The target is aspartate 1-decarboxylase, a bacterial enzyme that converts aspartate to β-alanine. The binder is an antibody Fv, with residues numbered sequentially along each chain.

Target sequence: MTISMLQSKIHRATVTDANLNYVGSITIDEELIKKAGMLEFQKVDILDINNGERFSTYIIKGKKGEICLNGAAARKVCIGDLVIIVSYAQMSTDEALNFKPKIVHVNSKNEALE

Starting design: VH: EVQLVESGGGLVQPGGSLRLSCAASEFTFSKYLMSWVRQAPGKGLEWVSVIDNPGNTYYADSVKGRFTISRDNSKNTLYLQMNSLRAEDTGVYYCAREFAGQFEYWGQGTLVTVSS VL: DIQMTQSPSSLSASVGDRVTITCQASQDIIGDLNWYQQKPGKAPKLLIFDTYERHTGVPSRFSASGSGTDFTFTISSLQPEDIATYYCHQLDGYRSTFGQGTRLEIK

Folding the sequences together gives this model.
């Protein structure tokens, strides 16, 4: 039996841009992707703290500090919104017993905290 | 440089109405959260309202149902329609741009006096 | 709602003094805390964001720290131009809350 487990999250990241004319995605600072154990093109859920919106998209690698919502998702956010970026993994119940999710906290410049 | 200029303040009787405006320039207005913050004479700052680009609006409990925040992105202008004004609404009203929970840019403020 | 309480409400100090203002939240702050300076007749000006980061152009004599419910703002050596009212501020969801302010005067 497999279940869906929280894999990782980037907590309270700041949206730095929103571009309507691009394919639906979220551009994320490559360093944050690595620290969170995420991958480019991985499906993530975005929870916008400011407005309560919740939606899914996929990751594209970005530059330092970049958190950009692209395509239709850009209509759901403003620059400066705080978001939670969450990934889930499917695993067996046996794997889940020893699994620890990775949580990355950031400051308002989207720099990882310890 | 980001500029925010408020207008529309004045003297009004209790129960009256006013509409405040804030002209914005030197940034992509439509992409940012915009807020109103007020300050009664000799008192501290009080957040009033915020609007995002999708059009979601949020209000302090003290003004909910009486005030309406709106924006016109084609004119780079933020508005605050204030109805059923009370003496406690007297104060300076600031327009501010919000980013990451911070108010980095403020207008000079416009005075609203509600005299009973 | 989170309440923010500043201490003291007013303060008188001499040029060169070390000045400390505290801000206490009614419950733990998950996000960060900001500090603003407001000179008489002027709009507030952001000094400190993310609890301890100085905004661009803010002199190094200004500093801040804290976590949880307790936050501190310090001027290491008071200057005449520092006469102002100081506010702490936090965002919870969409709701901003300010402390009641600390009025700082020079003796």

The site spans the target's strand residues T14 and D17, the stretch from K76 to G80, and a loop carrying S108 and K109. At the outset, heavy-chain K31 forms a salt bridge with target D17, heavy-chain Y32 and F99 lie against target I79, and light-chain D50 hydrogen bonds to target S108. All structures and binding effects here are computed, and none is measured. Each variant is compared with the template, the best design so far.

Problem: What does heavy-chain P54G+Y58N+A100Y do to the starting design?

Solution: Computed binding goes down. In the template, heavy-chain P54 rests on target K76, Y58 grazes target N50 and N51, and A100 sits against target T14 while hydrogen bonding to target G80, backbone to backbone. The variant cannot be placed reliably. Tyrosine may be too large for the alanine's spot, but no single substitution can be blamed.

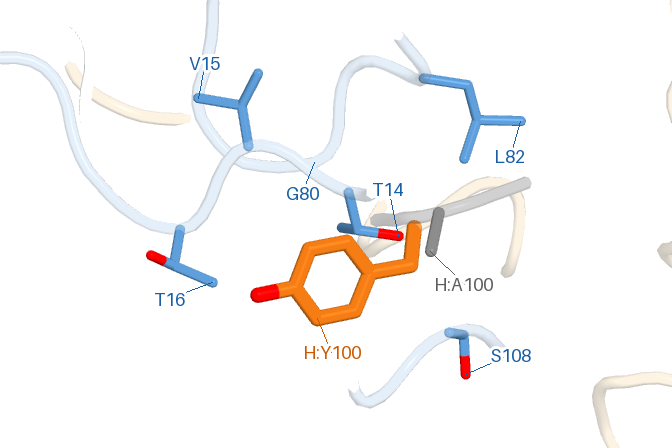
Heavy-chain A100Y overlaid on the template's pose near target T14, G80 and L82, with the old side chain gray, the new one orange and target residues blue. Dashes in these pictures mark polar contacts in a single prediction; only those that persist from model to model count as bonds in the text.

Problem: How does heavy-chain F99P fare?

Solution: Predicted affinity is lower. The phenylalanine covers target T14, I79 and G80, and with proline the pose becomes uncertain. Proline offers less nonpolar surface and constrains the backbone, either of which could unsettle CDR-H3.

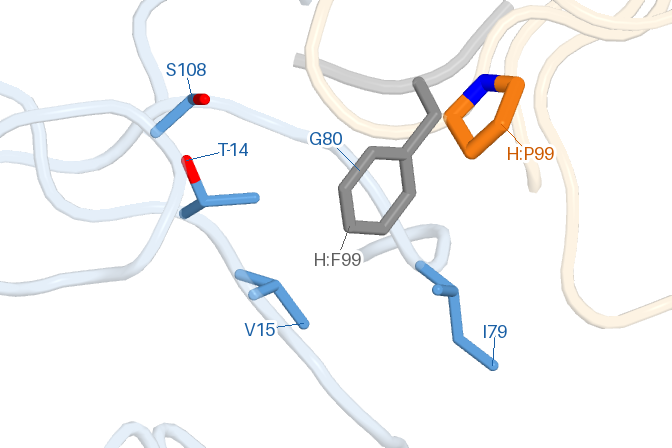
Heavy-chain F99P overlaid on the template's pose near target T14, I79 and G80.

Problem: What follows from heavy-chain Q102L?

Solution: The modelled interaction gets weaker. The glutamine hydrogen bonds to target S108, which a leucine side chain cannot do. No dependable pose emerges, so losing this polar link is only a likely explanation.

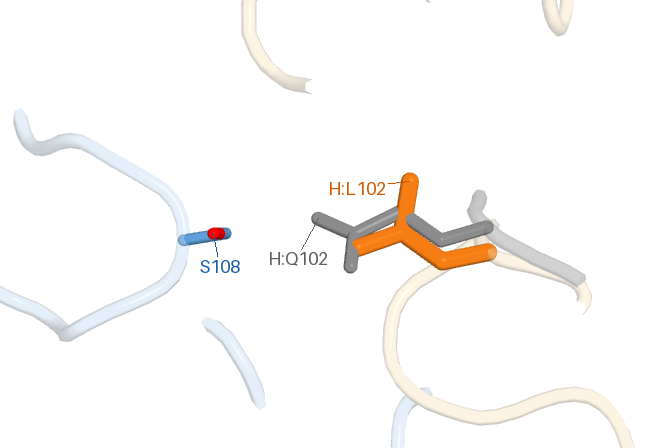
Heavy-chain Q102L overlaid on the template's pose beside target S108.

Problem: Where does heavy-chain Y32W+P54Y+G101E stand?

Solution: It comes out behind in the prediction. In the template, heavy-chain Y32 leans on target I79, P54 meets target K76, and G101 just reaches target G80. Each substitution adds bulk, so crowding is plausible, but the variant's placement is too uncertain to show where.

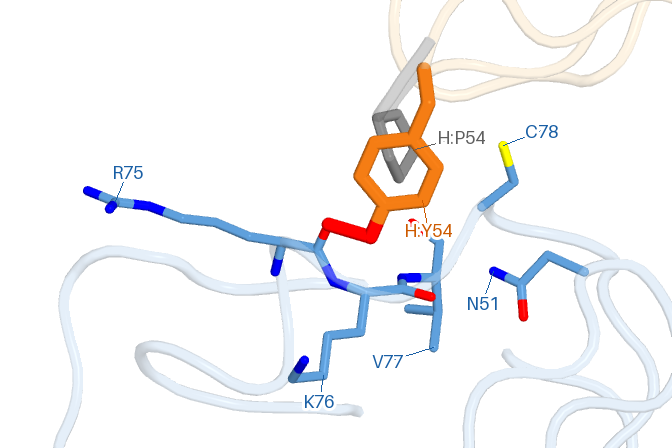
Heavy-chain P54Y near target R75, K76, V77 and C78.

Problem: What is the effect of light-chain E53L?

Solution: The variant is predicted to bind much more tightly and becomes the template. The CDR-L2 glutamate only brushes target K109, and the leucine only brushes target N107. Such faint contacts do not explain so large a gain, though shedding a charge that lacks a firm partner may help.

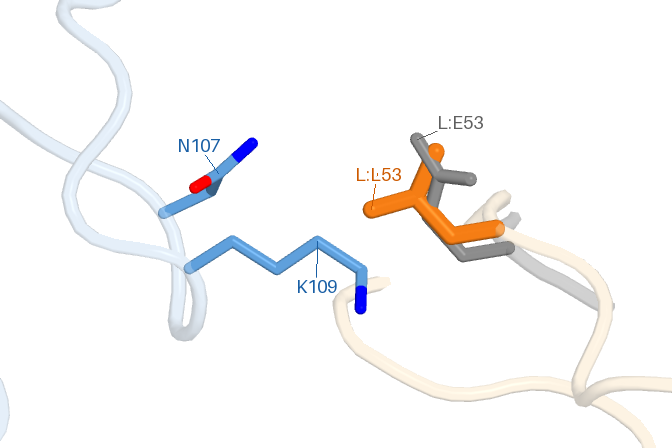
Light-chain E53L with target N107 and K109.

Problem: What happens when heavy-chain A100D joins light-chain D50V+G93S?

Solution: Computed binding drops sharply, and the pose is unresolved. Aspartate brings charge to where heavy-chain A100 meets target T14 and G80. Valine cannot make the hydrogen bonds of light-chain D50 to target S108. Light-chain G93 has only glancing contact with target I49 and N50. The first two substitutions are natural suspects, but neither is isolated.

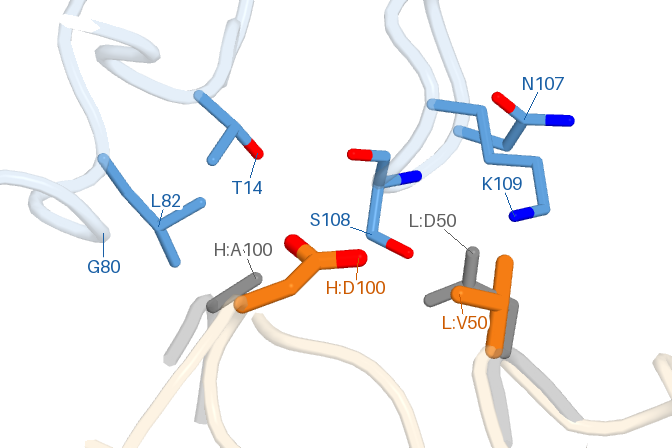
Heavy-chain A100D and light-chain D50V overlaid on the template's pose near target T14, G80, N107 and S108.

Problem: How does light-chain Y94N compare?

Solution: Predicted affinity is higher, and the substitution is carried forward. The CDR-L3 tyrosine hardly reaches target N50, whereas asparagine hydrogen bonds to that residue's backbone. The new bond may help, as may removing a large, little-used ring.

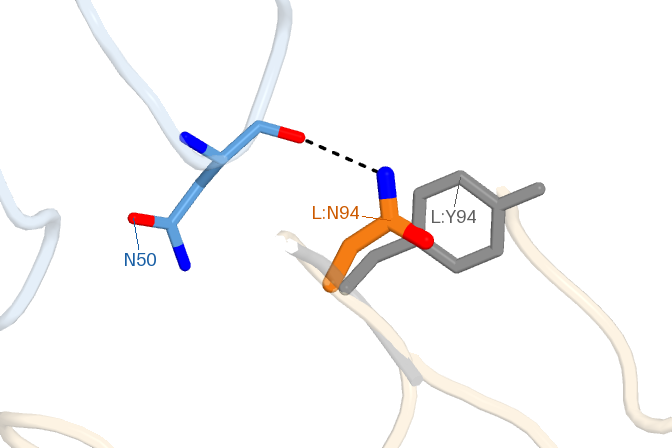
Light-chain Y94N beside target N50.

Problem: What does heavy-chain Y58D bring?

Solution: The modelled interaction gets much weaker, with no trustworthy pose. The tyrosine only skims target N50 and N51, too little to account for the loss. Both variants that put a small polar residue here fall behind, so the ring may support the neighbouring loops.

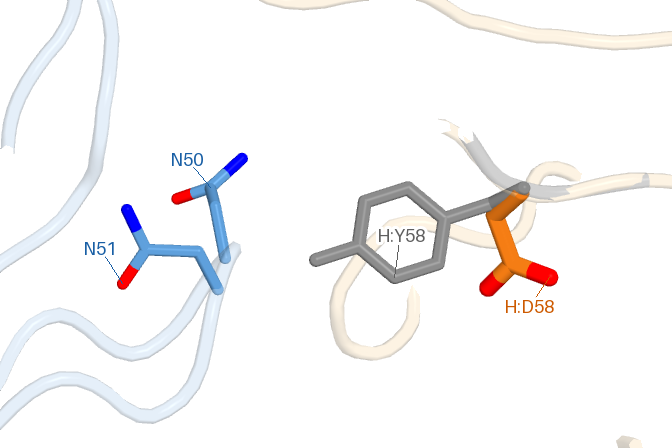
Heavy-chain Y58D overlaid on the template's pose near target N50 and N51.

Problem: How does heavy-chain L33R+P54R fare together with light-chain Y52S?

Solution: Computed binding goes up, and all three enter the template. Heavy-chain R33 keeps the leucine's contact with target C78 and extends to target N50. Heavy-chain R54 trades the proline's packing on target K76 and V77 for a salt bridge with target E53, although it lies near the like charge of target K76. Light-chain position 52 has no lasting contact before or after.

Elsewhere, heavy-chain N53 gains hydrogen bonds to the backbone of target R75 and V77, and the light-chain G93 backbone gains one to target N50, while heavy-chain K31 loses one to target N19. The arginines' reach probably helps, but the credit belongs to the set.

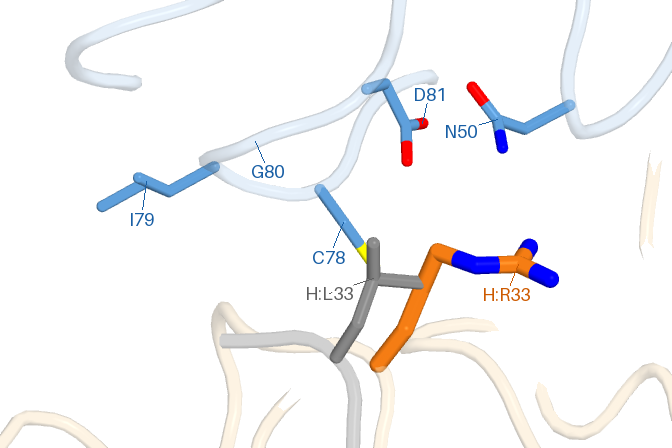
Heavy-chain L33R near target N50, C78 and D81.

Problem: What comes of light-chain I30L?

Solution: Predicted affinity is essentially unchanged, and the template stays. Isoleucine is marginally in touch with target R12, and leucine makes no persistent contact. Neither nonpolar side chain seems to offer that arginine much.

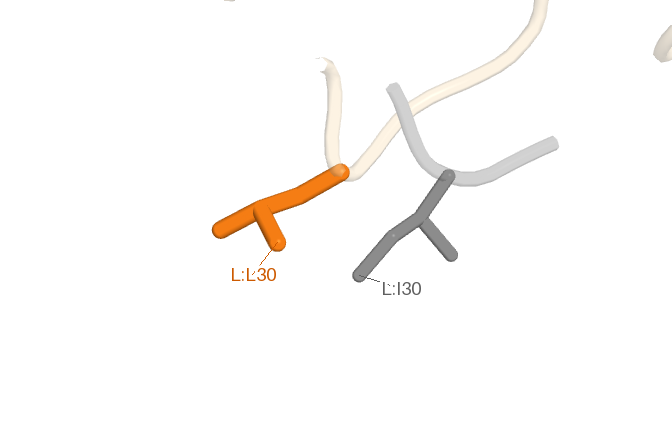
Light-chain I30L, with no target residue close enough to be drawn.

Problem: What does heavy-chain N53I+E98M do alongside light-chain L91Y?

Solution: The variant falls far behind in the prediction and has no settled pose. Heavy-chain N53 hydrogen bonds to the backbone of target R75 and V77 and rests on target C78, and isoleucine's side chain cannot supply those bonds. Heavy-chain E98 and light-chain L91 both graze target N50, with the glutamate also near target I79. The lost bonds are one possible cause among three substitutions.

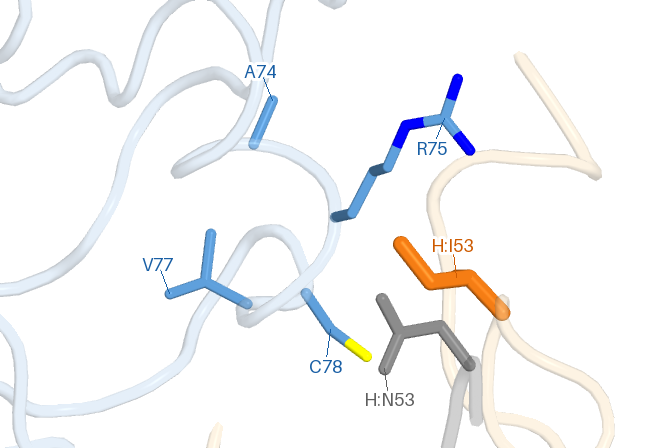
Heavy-chain N53I near target R75, V77 and C78.

Problem: What is the result of light-chain I30E+D32R+N94L?

Solution: The modelled interaction gets stronger, making this the new template. Light-chain E30 goes beyond the isoleucine's faint contact, forming a salt bridge with target R12 and a hydrogen bond to target H11. Light-chain R32 gives up the aspartate's salt bridge with target R12 and hydrogen bonds to the backbone of target R12 and V106, despite the nearby positive charge. In effect, the acidic partner moves from position 32 to 30.

Light-chain L94 loses the asparagine's hydrogen bond to target N50, so that bond is evidently dispensable in this combination. Heavy-chain R33 also gains a salt bridge with target D81. The individual contributions cannot be separated.

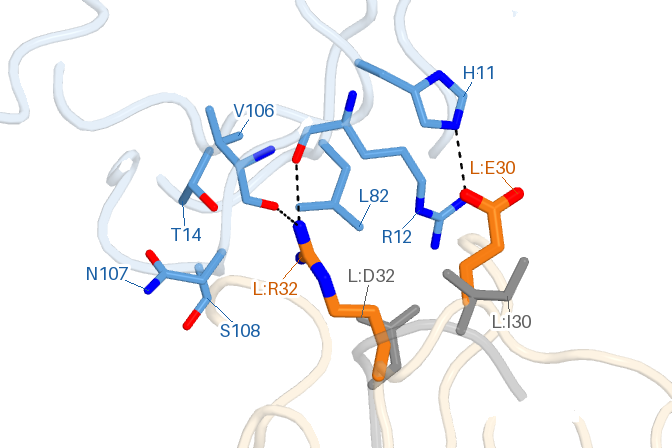
Light-chain I30E+D32R near target H11, R12 and V106.

Problem: Where does heavy-chain N53F with light-chain D50E+G93S stand?

Solution: It is predicted to bind far more weakly. Heavy-chain F53 lies along target R75 through C78 but lacks the asparagine's hydrogen bonds. Light-chain E50 still bonds to the backbone of target S108 and adds contact with target N107, yet loses the bond to the serine side chain. Light-chain S93 retains the backbone bond to target N50.

Other contacts disappear too: heavy-chain R33 with target C78, light-chain E30 with target H11, and light-chain R32 with target V106. This suggests a shift across the interface.

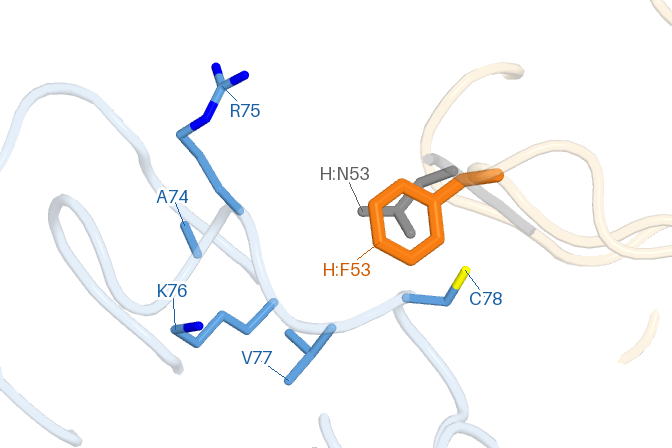
Heavy-chain N53F near target R75, K76, V77 and C78.

Problem: How does light-chain R32G compare with the template?

Solution: Computed binding goes down. Glycine removes the like charge beside target R12, but also the hydrogen bonds to the backbone of target R12 and V106, leaving no stable contact. Those bonds appear to outweigh the repulsion, although added loop flexibility could also matter.

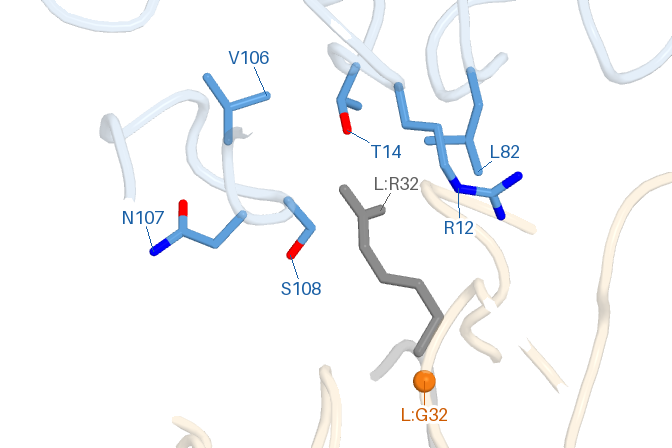
Light-chain R32G near target R12 and V106.

Problem: What does heavy-chain N53F do alone?

Solution: Predicted affinity is lower. The ring again spreads over target R75 through C78, and the broader packing apparently fails to repay the lost hydrogen bonds. The decline is smaller than with light-chain D50E+G93S included, which implies that this pair adds a cost.

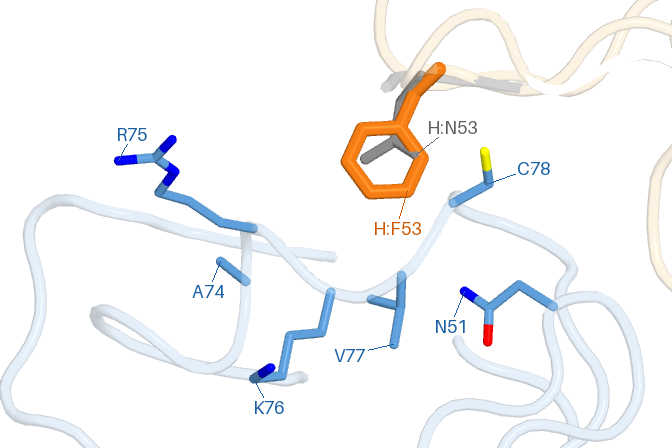
Heavy-chain N53F near target A74, R75, V77 and C78.

Problem: What follows from light-chain L91I?

Solution: Computed binding stays about level, and the template is retained. Leucine's fleeting contact with target N50 is absent with isoleucine, suggesting that it contributes little.

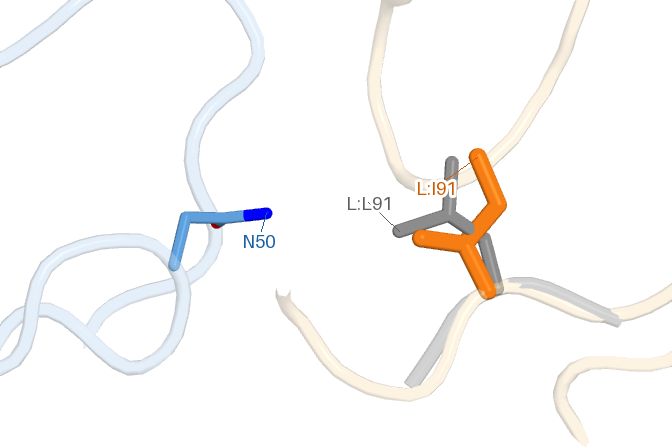
Light-chain L91I near target N50.

The best design overall carries heavy-chain L33R+P54R and light-chain I30E+D32R+Y52S+E53L+Y94L. It comes out far ahead of the start in the prediction, with a confidently modelled interface.

Final design: VH: EVQLVESGGGLVQPGGSLRLSCAASEFTFSKYRMSWVRQAPGKGLEWVSVIDNRGNTYYADSVKGRFTISRDNSKNTLYLQMNSLRAEDTGVYYCAREFAGQFEYWGQGTLVTVSS VL: DIQMTQSPSSLSASVGDRVTITCQASQDIEGRLNWYQQKPGKAPKLLIFDTSLRHTGVPSRFSASGSGTDFTFTISSLQPEDIATYYCHQLDGLRSTFGQGTRLEIK

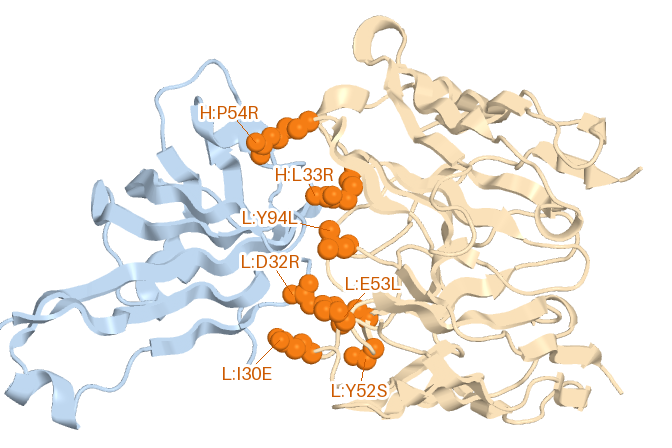
The whole final complex, with the target pale blue, the binder pale orange and side chains that differ from the start as orange spheres.

The predictions favor keeping the core around target T14, I79 and G80: aromatic heavy-chain Y32 and F99, small A100, and K31 paired with target D17. Around that core, they favor side chains that hydrogen bond, often to exposed target backbone. These are heavy-chain N53 for target R75 and V77, light-chain R32 for target R12 and V106, and heavy-chain Q102 and light-chain D50 for target S108.

Complementary charges are favored too, though they are introduced only in combinations: heavy-chain R33 and R54 facing target D81 and E53, and light-chain E30 facing target R12. At light-chain position 53, leucine is strongly preferred to glutamate, and in the final model it packs against target N107.

The predictions argue against nonpolar replacements at heavy-chain N53 or Q102, proline at heavy-chain F99, aspartate at heavy-chain Y58 and glycine at light-chain R32. Enlarging heavy-chain A100 or altering light-chain D50 also looks unfavorable, although that evidence comes only from combined substitutions.